# Antibody Fv mutations at the helical surface of a viral tail assembly chaperone

Target, a viral tail assembly chaperone: MSNTDSILDTTKKLLGFESDYTAFDLDIITHINTVFSTLQSLGVGPEQGFMITDKESVWDEFTGLDMMNSVKSYMFMRVRLMFDPPTTSFHLESLKKMAEEIEFRLSVQAEEVNNTWLTTMPEISSHIMGSKE

Starting antibody Fv: VH: QVQLQQSGPGLVKPSGTLSLTCAVSGASISRGHLWSWVRQSPGRGLEWIGGIDSDGSKYYSPSLKSRVTMSVDQPKNQFSLHLTSVTAADTAVYYCARFSYGFDYWGQGTLVTVSS VL: DIQLTQSPSSLSVSVGDRVTITCRASQAIDLSLAWYQQKPGKAPKLLLYAVDFLQSGVPSRFSGSGSGTDFTLTISSLQPEDFATYYCQHFDKYFFFGGGTKVEIK

The two are predicted to dock like this:
């Protein structure tokens, strides 16, 4: 999947919807934006947050970082859990577990990226570094 | 740490019943995951046989469903496989395995030979 | 019913080579795809889950990619301990394994 692809259309495709089937778009956008709020709290993406309103927003607008494949997978799993959860207990538990593991890895990767920026600007990093994990 | 230890006979006569048990340590079989049996024959790849969910639900491969039963012994933290009416085609290495987001823990494997 | 077809069935390579193994699903599947490594006489070992996420303790030279029907496992620089057979696996209600790809010393 390309980082110039639509965030909405990417997520819809993984949920099993074609781009031109729009019956659930508002519900799916709402769930996508919930996940962006969670990503913001993890330090992934823009510090001020990120939201979409339609299919025009693309992944590069969110972040250009190397962790984007993890973001796309995380987005799908969390939206699936909210929108169309599996009906078997082991599948539901598996998606929850995978989402939790990916969430943890994203938080670690985000800390490394933020700390790299801090360490390449030593005066700023010494001032800020005390507030980070 | 989670460990899976298999037991059961390695030789079964044709038309008999293959029976294996998997003892789990380091985790409770009633507290999550799918506790599964997977087999591998010489020259074939891996084949999922079935599993028991932590809620007691049982799922069997459609191709084996008519011959498979599985059970749990919660006090012993063990689960078992029974495959009836076996033939030479059932000769394989049998593994128990835990499924979470993949099969992350496996038993040591048991070669079961179906022979006269 | 979903079939996973791996290619090649075997390959002969040297230490340091870049290795690419493919897994093709008979129909489009979601991101519930895993990769396993198996050495003779041993149970399979989980390498990757959710297409491209490394299991804990797996070296970063292993990577995965793909969507729809086509998925790949890549070893960026083969090490001596990487000679083994590799399997892909998809799940939903049931579990499906590929036929395996044997990676051998040239």
């Amino acid at each position: 999947m390309s980082n110039t692809d639509s965030i909405l259309d990417t997520t819809k495709k993984l949920l099993g919807f074609e781009s031109d089937y729009t019956a659930f778009d508002l519900d799916i956008i709402t769930h996508i934006n919930t996940v962006f709020s969670t990503l913001q709290s993890l330090g992934v993406g823009p510090e001020q947050g990120f939201m979409i309103t339609d299919k025009e927003s693309v992944w590069d607008e969110f972040t250009g970082l190397d962790m984007m494949n993890s973001v796309k997978s995380y987005m799908f799993m969390r939206v699936r859990l909210m929108f169309d959860p599996p009906t078997t207990s082991f599948h539901l538990e598996s998606l929850k577990k995978m989402a939790e593991e990916i969430e943890f890895r994203l938080s670690v990767q985000a800390e490394e990226v933020n700390n790299t920026w801090l360490t390449t600007m030593p005066e700023i990093s010494s001032h800020i570094m005390g507030s980070k994990e | 740490q989670v460990q899976l230890q298999q037991s059961g006979p390695g030789l079964v006569k044709p038309s008999g019943t293959l029976s294996l048990t998997c003892a789990v340590s380091g985790a409770s079989i009633s507290r999550g995951h799918l506790w599964s049996w997977v087999r591998q024959s010489p020259g074939r790849g891996l084949e999922w046989i079935g599993g028991i969910d932590s809620d007691g639900s049982k799922y069997y491969s459609p191709s084996l469903k008519s011959r498979v039963t599985m059970s749990v012994d919660q006090p012993k933290n063990q689960f078992s496989l029974h495959l009836t009416s076996v033939t030479a085609a059932d000769t394989a290495v049998y593994y128990c395995a835990r499924f979470s987001y993949g099969f992350d823990y496996w038993g040591q494997g048991t070669l079961v030979t179906v022979s006269s | 019913d979903i079939q996973l077809t791996q290619s090649p069935s075997s390959l002969s390579v040297s230490v340091g080579d870049r290795v690419t193994i493919t897994c093709r699903a008979s129909q489009a599947i979601d991101l519930s795809l895993a990769w396993y490594q198996q050495k003779p006489g041993k149970a399979p070992k989980l390498l990757l889950y959710a297409v491209d996420f490394l299991q804990s303790g797996v070296p970063s030279r292993f990577s995965g990619s793909g969507s729809g029907t086509d998925f790949t496992l890549t070893i960026s620089s083969l090490q001596p301990e990487d000679f083994a057979t590799y399997y892909c696996q998809h799940f939903d209600k049931y579990f499906f394994f590929g036929g395996g790809t044997k990676v051998e010393i040239k």

The site was largely helical. In the starting model, the heavy chain gathered around target Phe90 and reached along the surface to Ser94, Lys97 and Met98. The light chain shared Met98 and extended over Leu14, Ser70, Ser73, Phe76, Arg80, Ile102 and Arg105.

Antibody residues carry the prefix H: or L: and are numbered sequentially along each chain; residues without a prefix belong to the target. Each design was compared with the parent sequence, meaning the best one found up to that point. Nothing was measured in a laboratory, and all structures and outcomes were computed predictions.

## The heavy-chain loops near Phe90

The first design carried H:Ser100→Glu in CDR-H3, where the serine made a backbone hydrogen bond to Ser94. It was predicted to be equivalent to the parent sequence and was not kept. Glutamate preserved the bond, as might be expected of an interaction through the main chain, but formed no salt bridge with nearby Lys97. The added charge apparently found little to do.

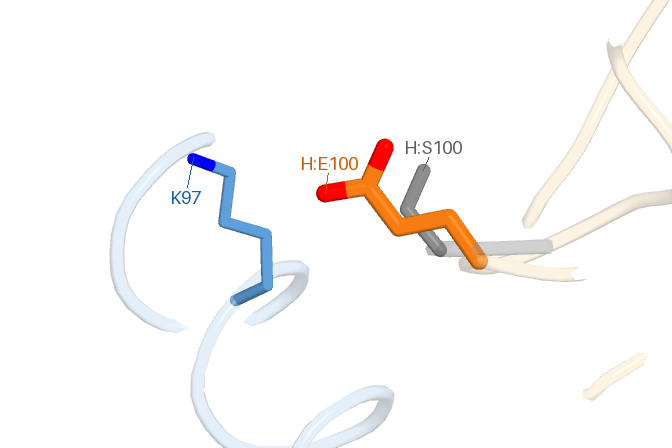
H:Ser100→Glu is shown near Lys97, with the old side chain in gray, the new one in orange and target residues in blue. Dashes in these pictures mark polar contacts in a single prediction; the discussion ignores those that don't recur across predictions.

H:Ser54→Gly changed a CDR-H2 residue that only grazed Glu93. Predicted binding held steady, and the serine was retained. Glycine made no lasting contact, and neighboring H:Asp53 lost both its packing against Phe90 and its hydrogen bond to that residue's backbone. These interactions therefore seemed individually dispensable in this background.

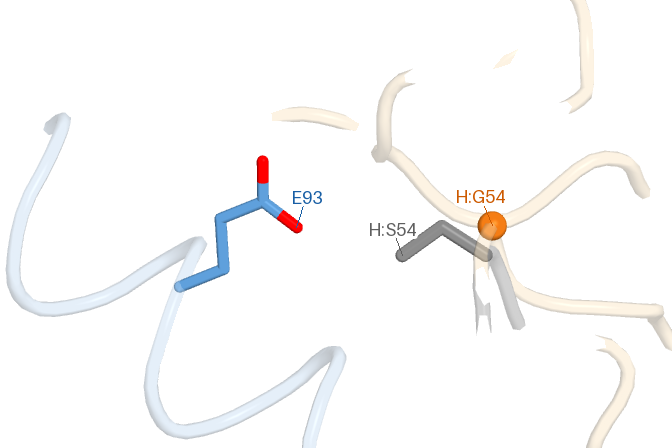
H:Ser54→Gly is shown with target Glu93.

H:Asp53→Asn altered that neighbor, which lay against Ser89 and Phe90, bonded to the Phe90 backbone and sat close to the like charge of Glu93. The mutant looked no different overall in the prediction and was set aside. Asparagine stayed against Phe90 but hydrogen-bonded to Ser89, as H:Asp55 now did too. Any relief of charge repulsion may have been offset by the loss of the original bond.

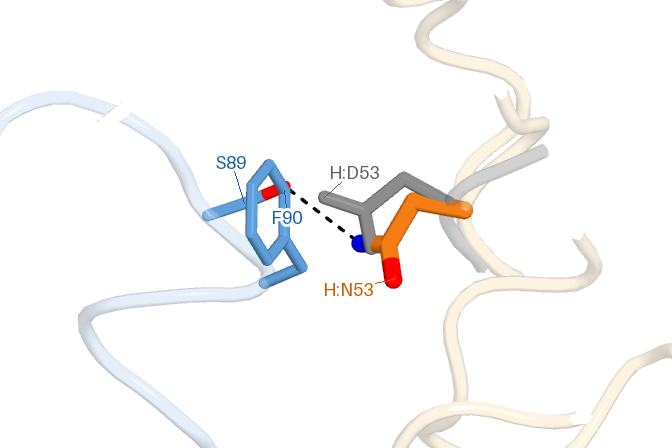
H:Asp53→Asn is shown with target Ser89 and Phe90.

H:Phe99→Arg replaced a CDR-H3 ring in marginal contact with Phe90 and Ser94. Relative to the parent sequence, the predicted result was far worse, and the mutation was rejected. The complex could not be modelled with confidence, so no new contacts could be assigned. The phenylalanine may have supported the loop or the nonpolar surroundings of Phe90, roles for which a long, charged side chain would be poorly suited.

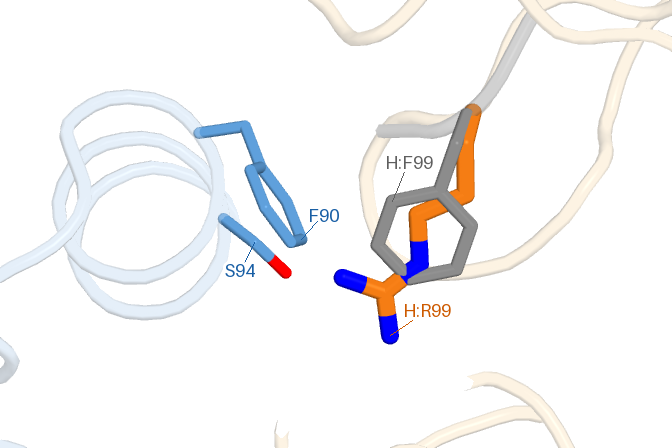
H:Phe99→Arg is laid onto the earlier design's pose, with target Phe90 and Ser94.

In CDR-H1, H:Leu34→Tyr enlarged a side chain that rested on Phe90. Predicted binding deteriorated, so leucine stayed. Tyrosine still met Phe90, while L:Asp92 gained packing and a hydrogen bond with His91, L:Ala50 reached Met98, and L:Phe53 left Ser70. The larger ring may have shifted the fit, but the contacts did not clearly explain the decline.

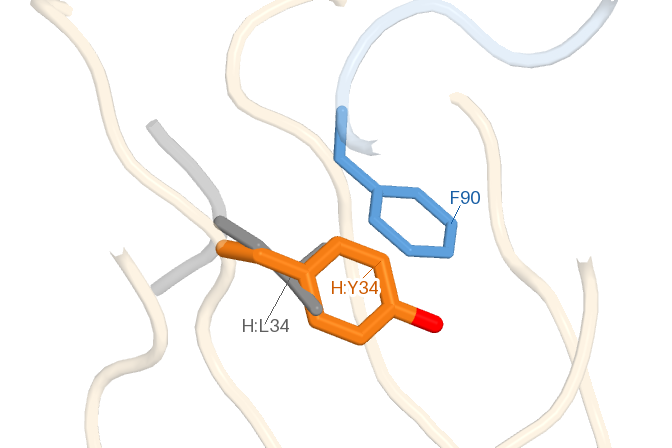
H:Leu34→Tyr is shown with target Phe90.

## CDR-L3 and CDR-L2

L:Asp92→Trp was made in CDR-L3, where the aspartate lay at the fringe of Phe90 and His91. The mutant looked like a large step backward in the prediction and was discarded. No reliable binding arrangement emerged. Tryptophan may have been too bulky for this position, and it also removed a negative charge from the vicinity of Arg80.

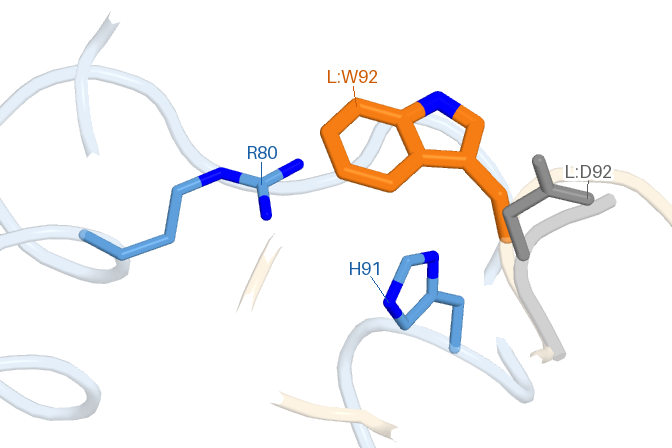
L:Asp92→Trp is shown with target Arg80 and His91.

L:Asp52→Asn changed a CDR-L2 residue that brushed Asn69 and Ser73. This design was predicted to be better and became the parent sequence. Asparagine made only a faint contact with Asn69, so direct interactions did not account for the gain. One possibility was that a neutral amide cost less than a carboxylate to shield from water beside these uncharged polar residues.

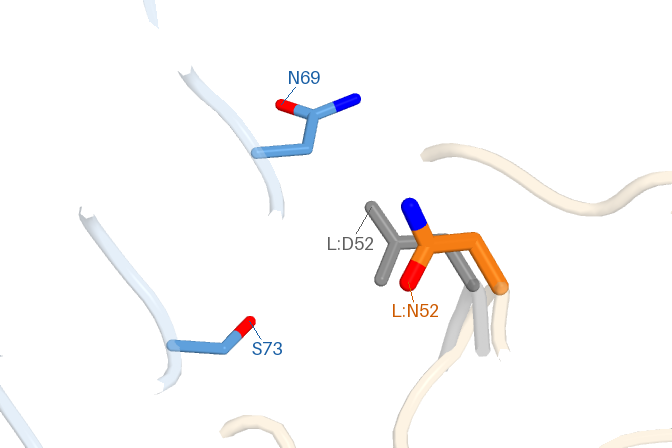
L:Asp52→Asn is shown with target Asn69 and Ser73.

The adjacent mutation L:Phe53→Ile replaced a ring that, in the new parent sequence, spanned Ser70, Ile102 and Arg105. Modelled binding was essentially unchanged, and the mutation was not adopted. Isoleucine touched only Ile102, and framework residue L:Tyr49 lost a hydrogen bond to Arg105. Tolerance of these losses suggested that the position did not require an aromatic ring.

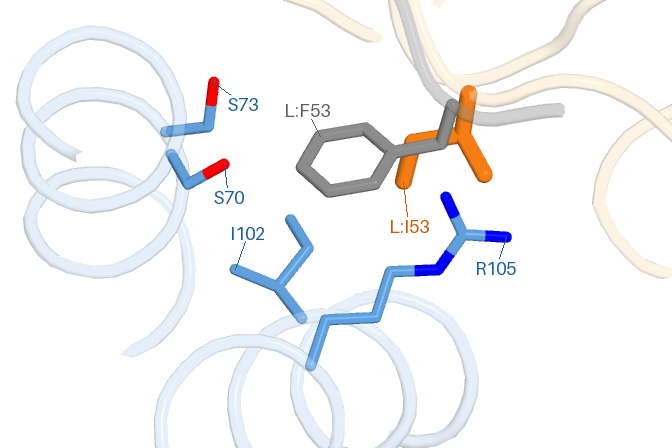
L:Phe53→Ile is shown with target Ser70, Ser73, Ile102 and Arg105.

L:Phe53→Leu replaced the same ring, with its contacts to Ser70, Ile102 and Arg105. In the prediction this mutant looked like an improvement, and it was carried forward with L:Asn52. Leucine lay against both Ile102 and Arg105, and L:Ala50 came onto Met98. The L:Tyr49 bond to Arg105 was again lost, along with contacts from L:Ser67 to Met1 and from L:Asp92 to His91. Shape probably mattered: leucine branches farther from the backbone than isoleucine and may have kept the reach to Arg105 while fitting more easily than phenylalanine.

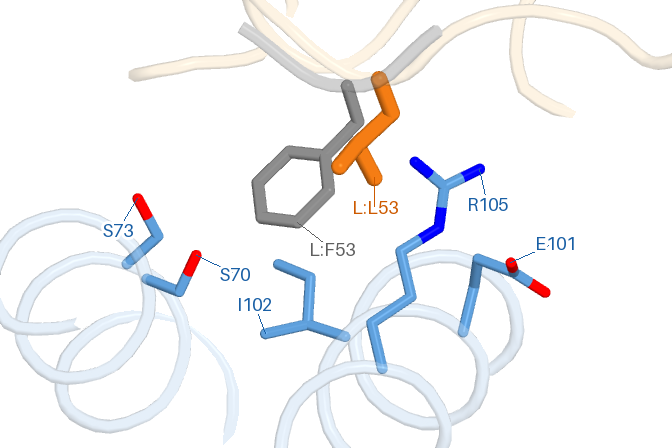
L:Phe53→Leu is shown with target Ser70, Ser73, Glu101, Ile102 and Arg105.

## CDR-H3 and CDR-H1

H:Gly102→Lys added a side chain at a CDR-H3 position that had no persistent contact with the target. Compared with the parent sequence, the predicted outcome was worse, and glycine was retained. Lysine found no partner either, but the surrounding contacts shifted. L:Tyr49 moved from Met98 to Glu101, H:Tyr101 met Ser94, H:Asp53 lost its packing on Phe90, and L:Leu31 left Leu14. The effect was probably indirect, with glycine allowing a loop shape or a close fit that lysine disturbed.

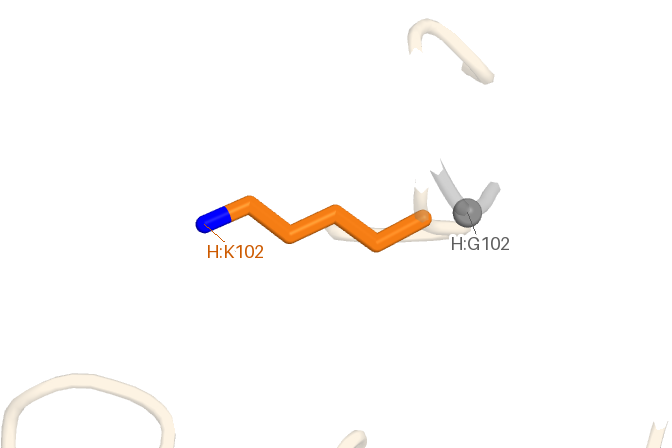
H:Gly102→Lys is shown, with no target residue close enough to be drawn.

H:Leu34→Tyr was then tested on the parent sequence containing both CDR-L2 mutations, where the leucine still rested on Phe90. Predicted binding stayed level, and the mutation was not kept. Tyrosine maintained the Phe90 contact, and H:Asp53 gained a hydrogen bond to the Ser89 backbone. The earlier penalty thus appeared to depend on the rest of the interface, although tyrosine offered no advantage in either background.

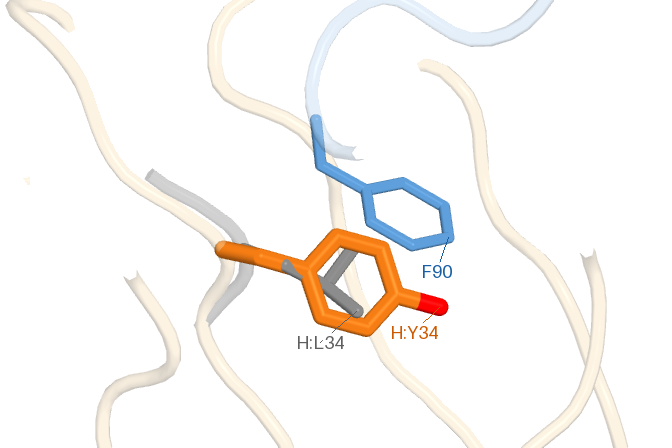
H:Leu34→Tyr in the updated parent sequence is shown with target Phe90.

## CDR-L1, CDR-H2 and CDR-L3

The next design combined L:Asp30→Ser and L:Leu31→Ser in CDR-L1. The aspartate had lain against Phe76, and the leucine against Leu14, Ser73 and Phe76. The double mutant looked comparable to the parent sequence in the prediction and was set aside. L:Ser30 only skimmed Leu14, whereas L:Ser31 packed against Ser73 and hydrogen-bonded to it. Elsewhere, L:Phe91 traded Ser94 for Phe90, H:Asp53 bonded to the Ser89 backbone, and L:Leu54 lost its backbone bond to Arg105. New polar contacts may have balanced the lost Phe76 packing, but the two mutations could not be assessed separately.

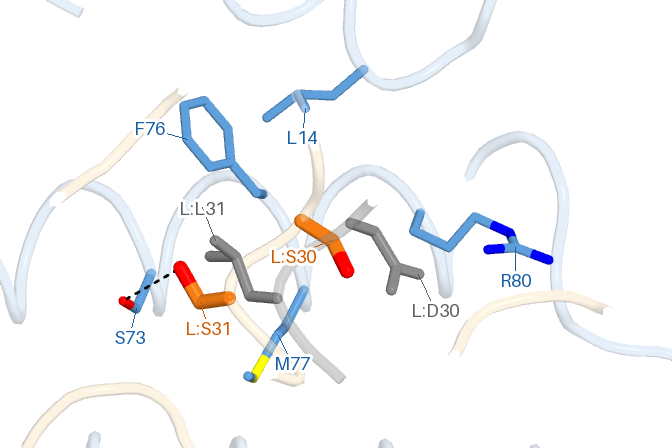
L:Asp30→Ser and L:Leu31→Ser are shown with target Leu14, Ser73, Phe76, Met77 and Arg80.

H:Asp55→Trp changed a CDR-H2 residue in slight contact with Ser89. It was predicted to be far worse than the parent sequence and was rejected. Tryptophan did pack on Ser89, while H:Asp53 switched its hydrogen bond to Ser89 and lost contact with Phe90. L:Tyr49 regained its bond to Arg105, and L:Phe91 reached Met98. Because similar H:Asp53 losses had been tolerated earlier, the contacts did not explain the size of the drop. A large hydrophobic ring may have suited this polar edge poorly, or the aspartate may have helped shape the loop.

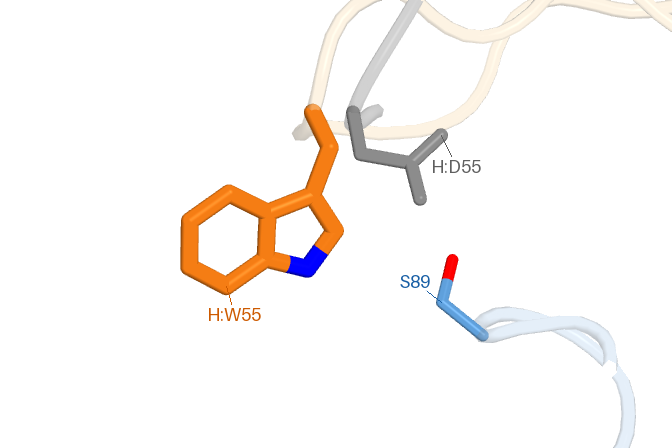
H:Asp55→Trp is shown with target Ser89.

L:Leu31→Asn in CDR-L1 was paired with L:Phe91→Val in CDR-L3. The leucine had covered Leu14, Ser73 and Phe76, and the phenylalanine had pressed against His91 and Ser94. Predicted binding improved, and both mutations were adopted. L:Asn31 hydrogen-bonded to Ser73 while packing on both Ser73 and Phe76, whereas L:Val91 only grazed Phe90 and His91. In addition, L:Ala28 reached Lys13, L:Ser32 reached Met98, and L:Asn52 bonded to Ser70. L:Asp30 left Phe76, L:Tyr49 left Met98, and the L:Leu54 backbone bond to Arg105 was lost.

Asparagine combined the hydrogen bond seen with serine and the Phe76 contact seen with leucine, while the smaller valine may have let the light chain settle differently. Neither mutation was tested alone, so the gain could be credited only to the pair.

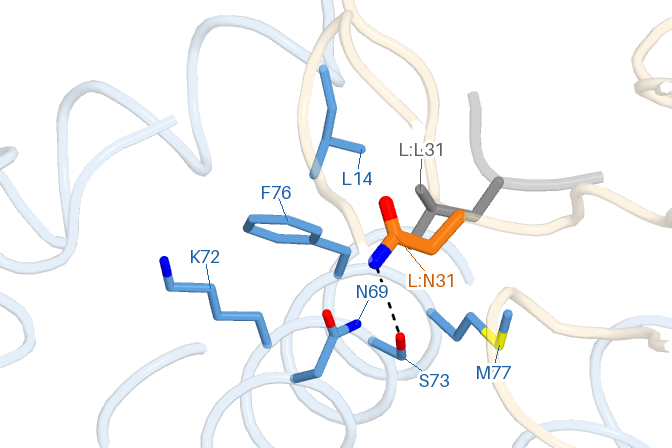
L:Leu31→Asn is shown with target Leu14, Asn69, Lys72, Ser73, Phe76 and Met77.

## The resulting interface

The best design overall carried L:Leu31→Asn, L:Asp52→Asn, L:Phe53→Leu and L:Phe91→Val, with the heavy chain unchanged. It was predicted to be far better than the starting Fv, and its interface was modelled with confidence.

Best design: VH: QVQLQQSGPGLVKPSGTLSLTCAVSGASISRGHLWSWVRQSPGRGLEWIGGIDSDGSKYYSPSLKSRVTMSVDQPKNQFSLHLTSVTAADTAVYYCARFSYGFDYWGQGTLVTVSS VL: DIQLTQSPSSLSVSVGDRVTITCRASQAIDNSLAWYQQKPGKAPKLLLYAVNLLQSGVPSRFSGSGSGTDFTLTISSLQPEDFATYYCQHVDKYFFFGGGTKVEIK

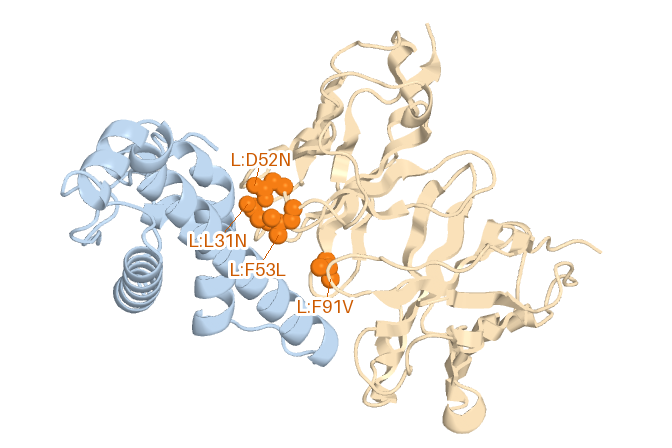
The whole final complex is shown with the target in pale blue, the binder in pale orange and side chains that differ from the start as orange spheres.

The predictions favored a mostly nonpolar enclosure for Phe90, formed by H:Leu34, H:Tyr59, H:Phe99 and L:Phe95, with H:Asp53 bonding to its backbone. Nearby, H:Ser100 made a backbone bond to Ser94. Met98 was covered by the ring of H:Tyr101, which also lay on Lys97, and by the small side chains of L:Ser32 and L:Ala50.

Along the light chain, the models favored neutral amides at L:31 and L:52, facing Ser73 and Ser70, and leucine at L:53, which finally rested on Glu101 and Arg105. Valine at L:91 was favored in combination with L:Asn31. The acidic L:Asp30 and L:Asp92 both formed salt bridges with Arg80 in the best design.

The predictions argued against tryptophan at H:55 or L:92, and against long, positive side chains at H:99 or H:102. All of these positions had made little or no target contact when they were mutated, so a sparse contact was a poor guide to spare room. Overall, the models favored keeping the cluster around Phe90 intact and presenting compact side chains, matched in polarity, to the neighboring helices.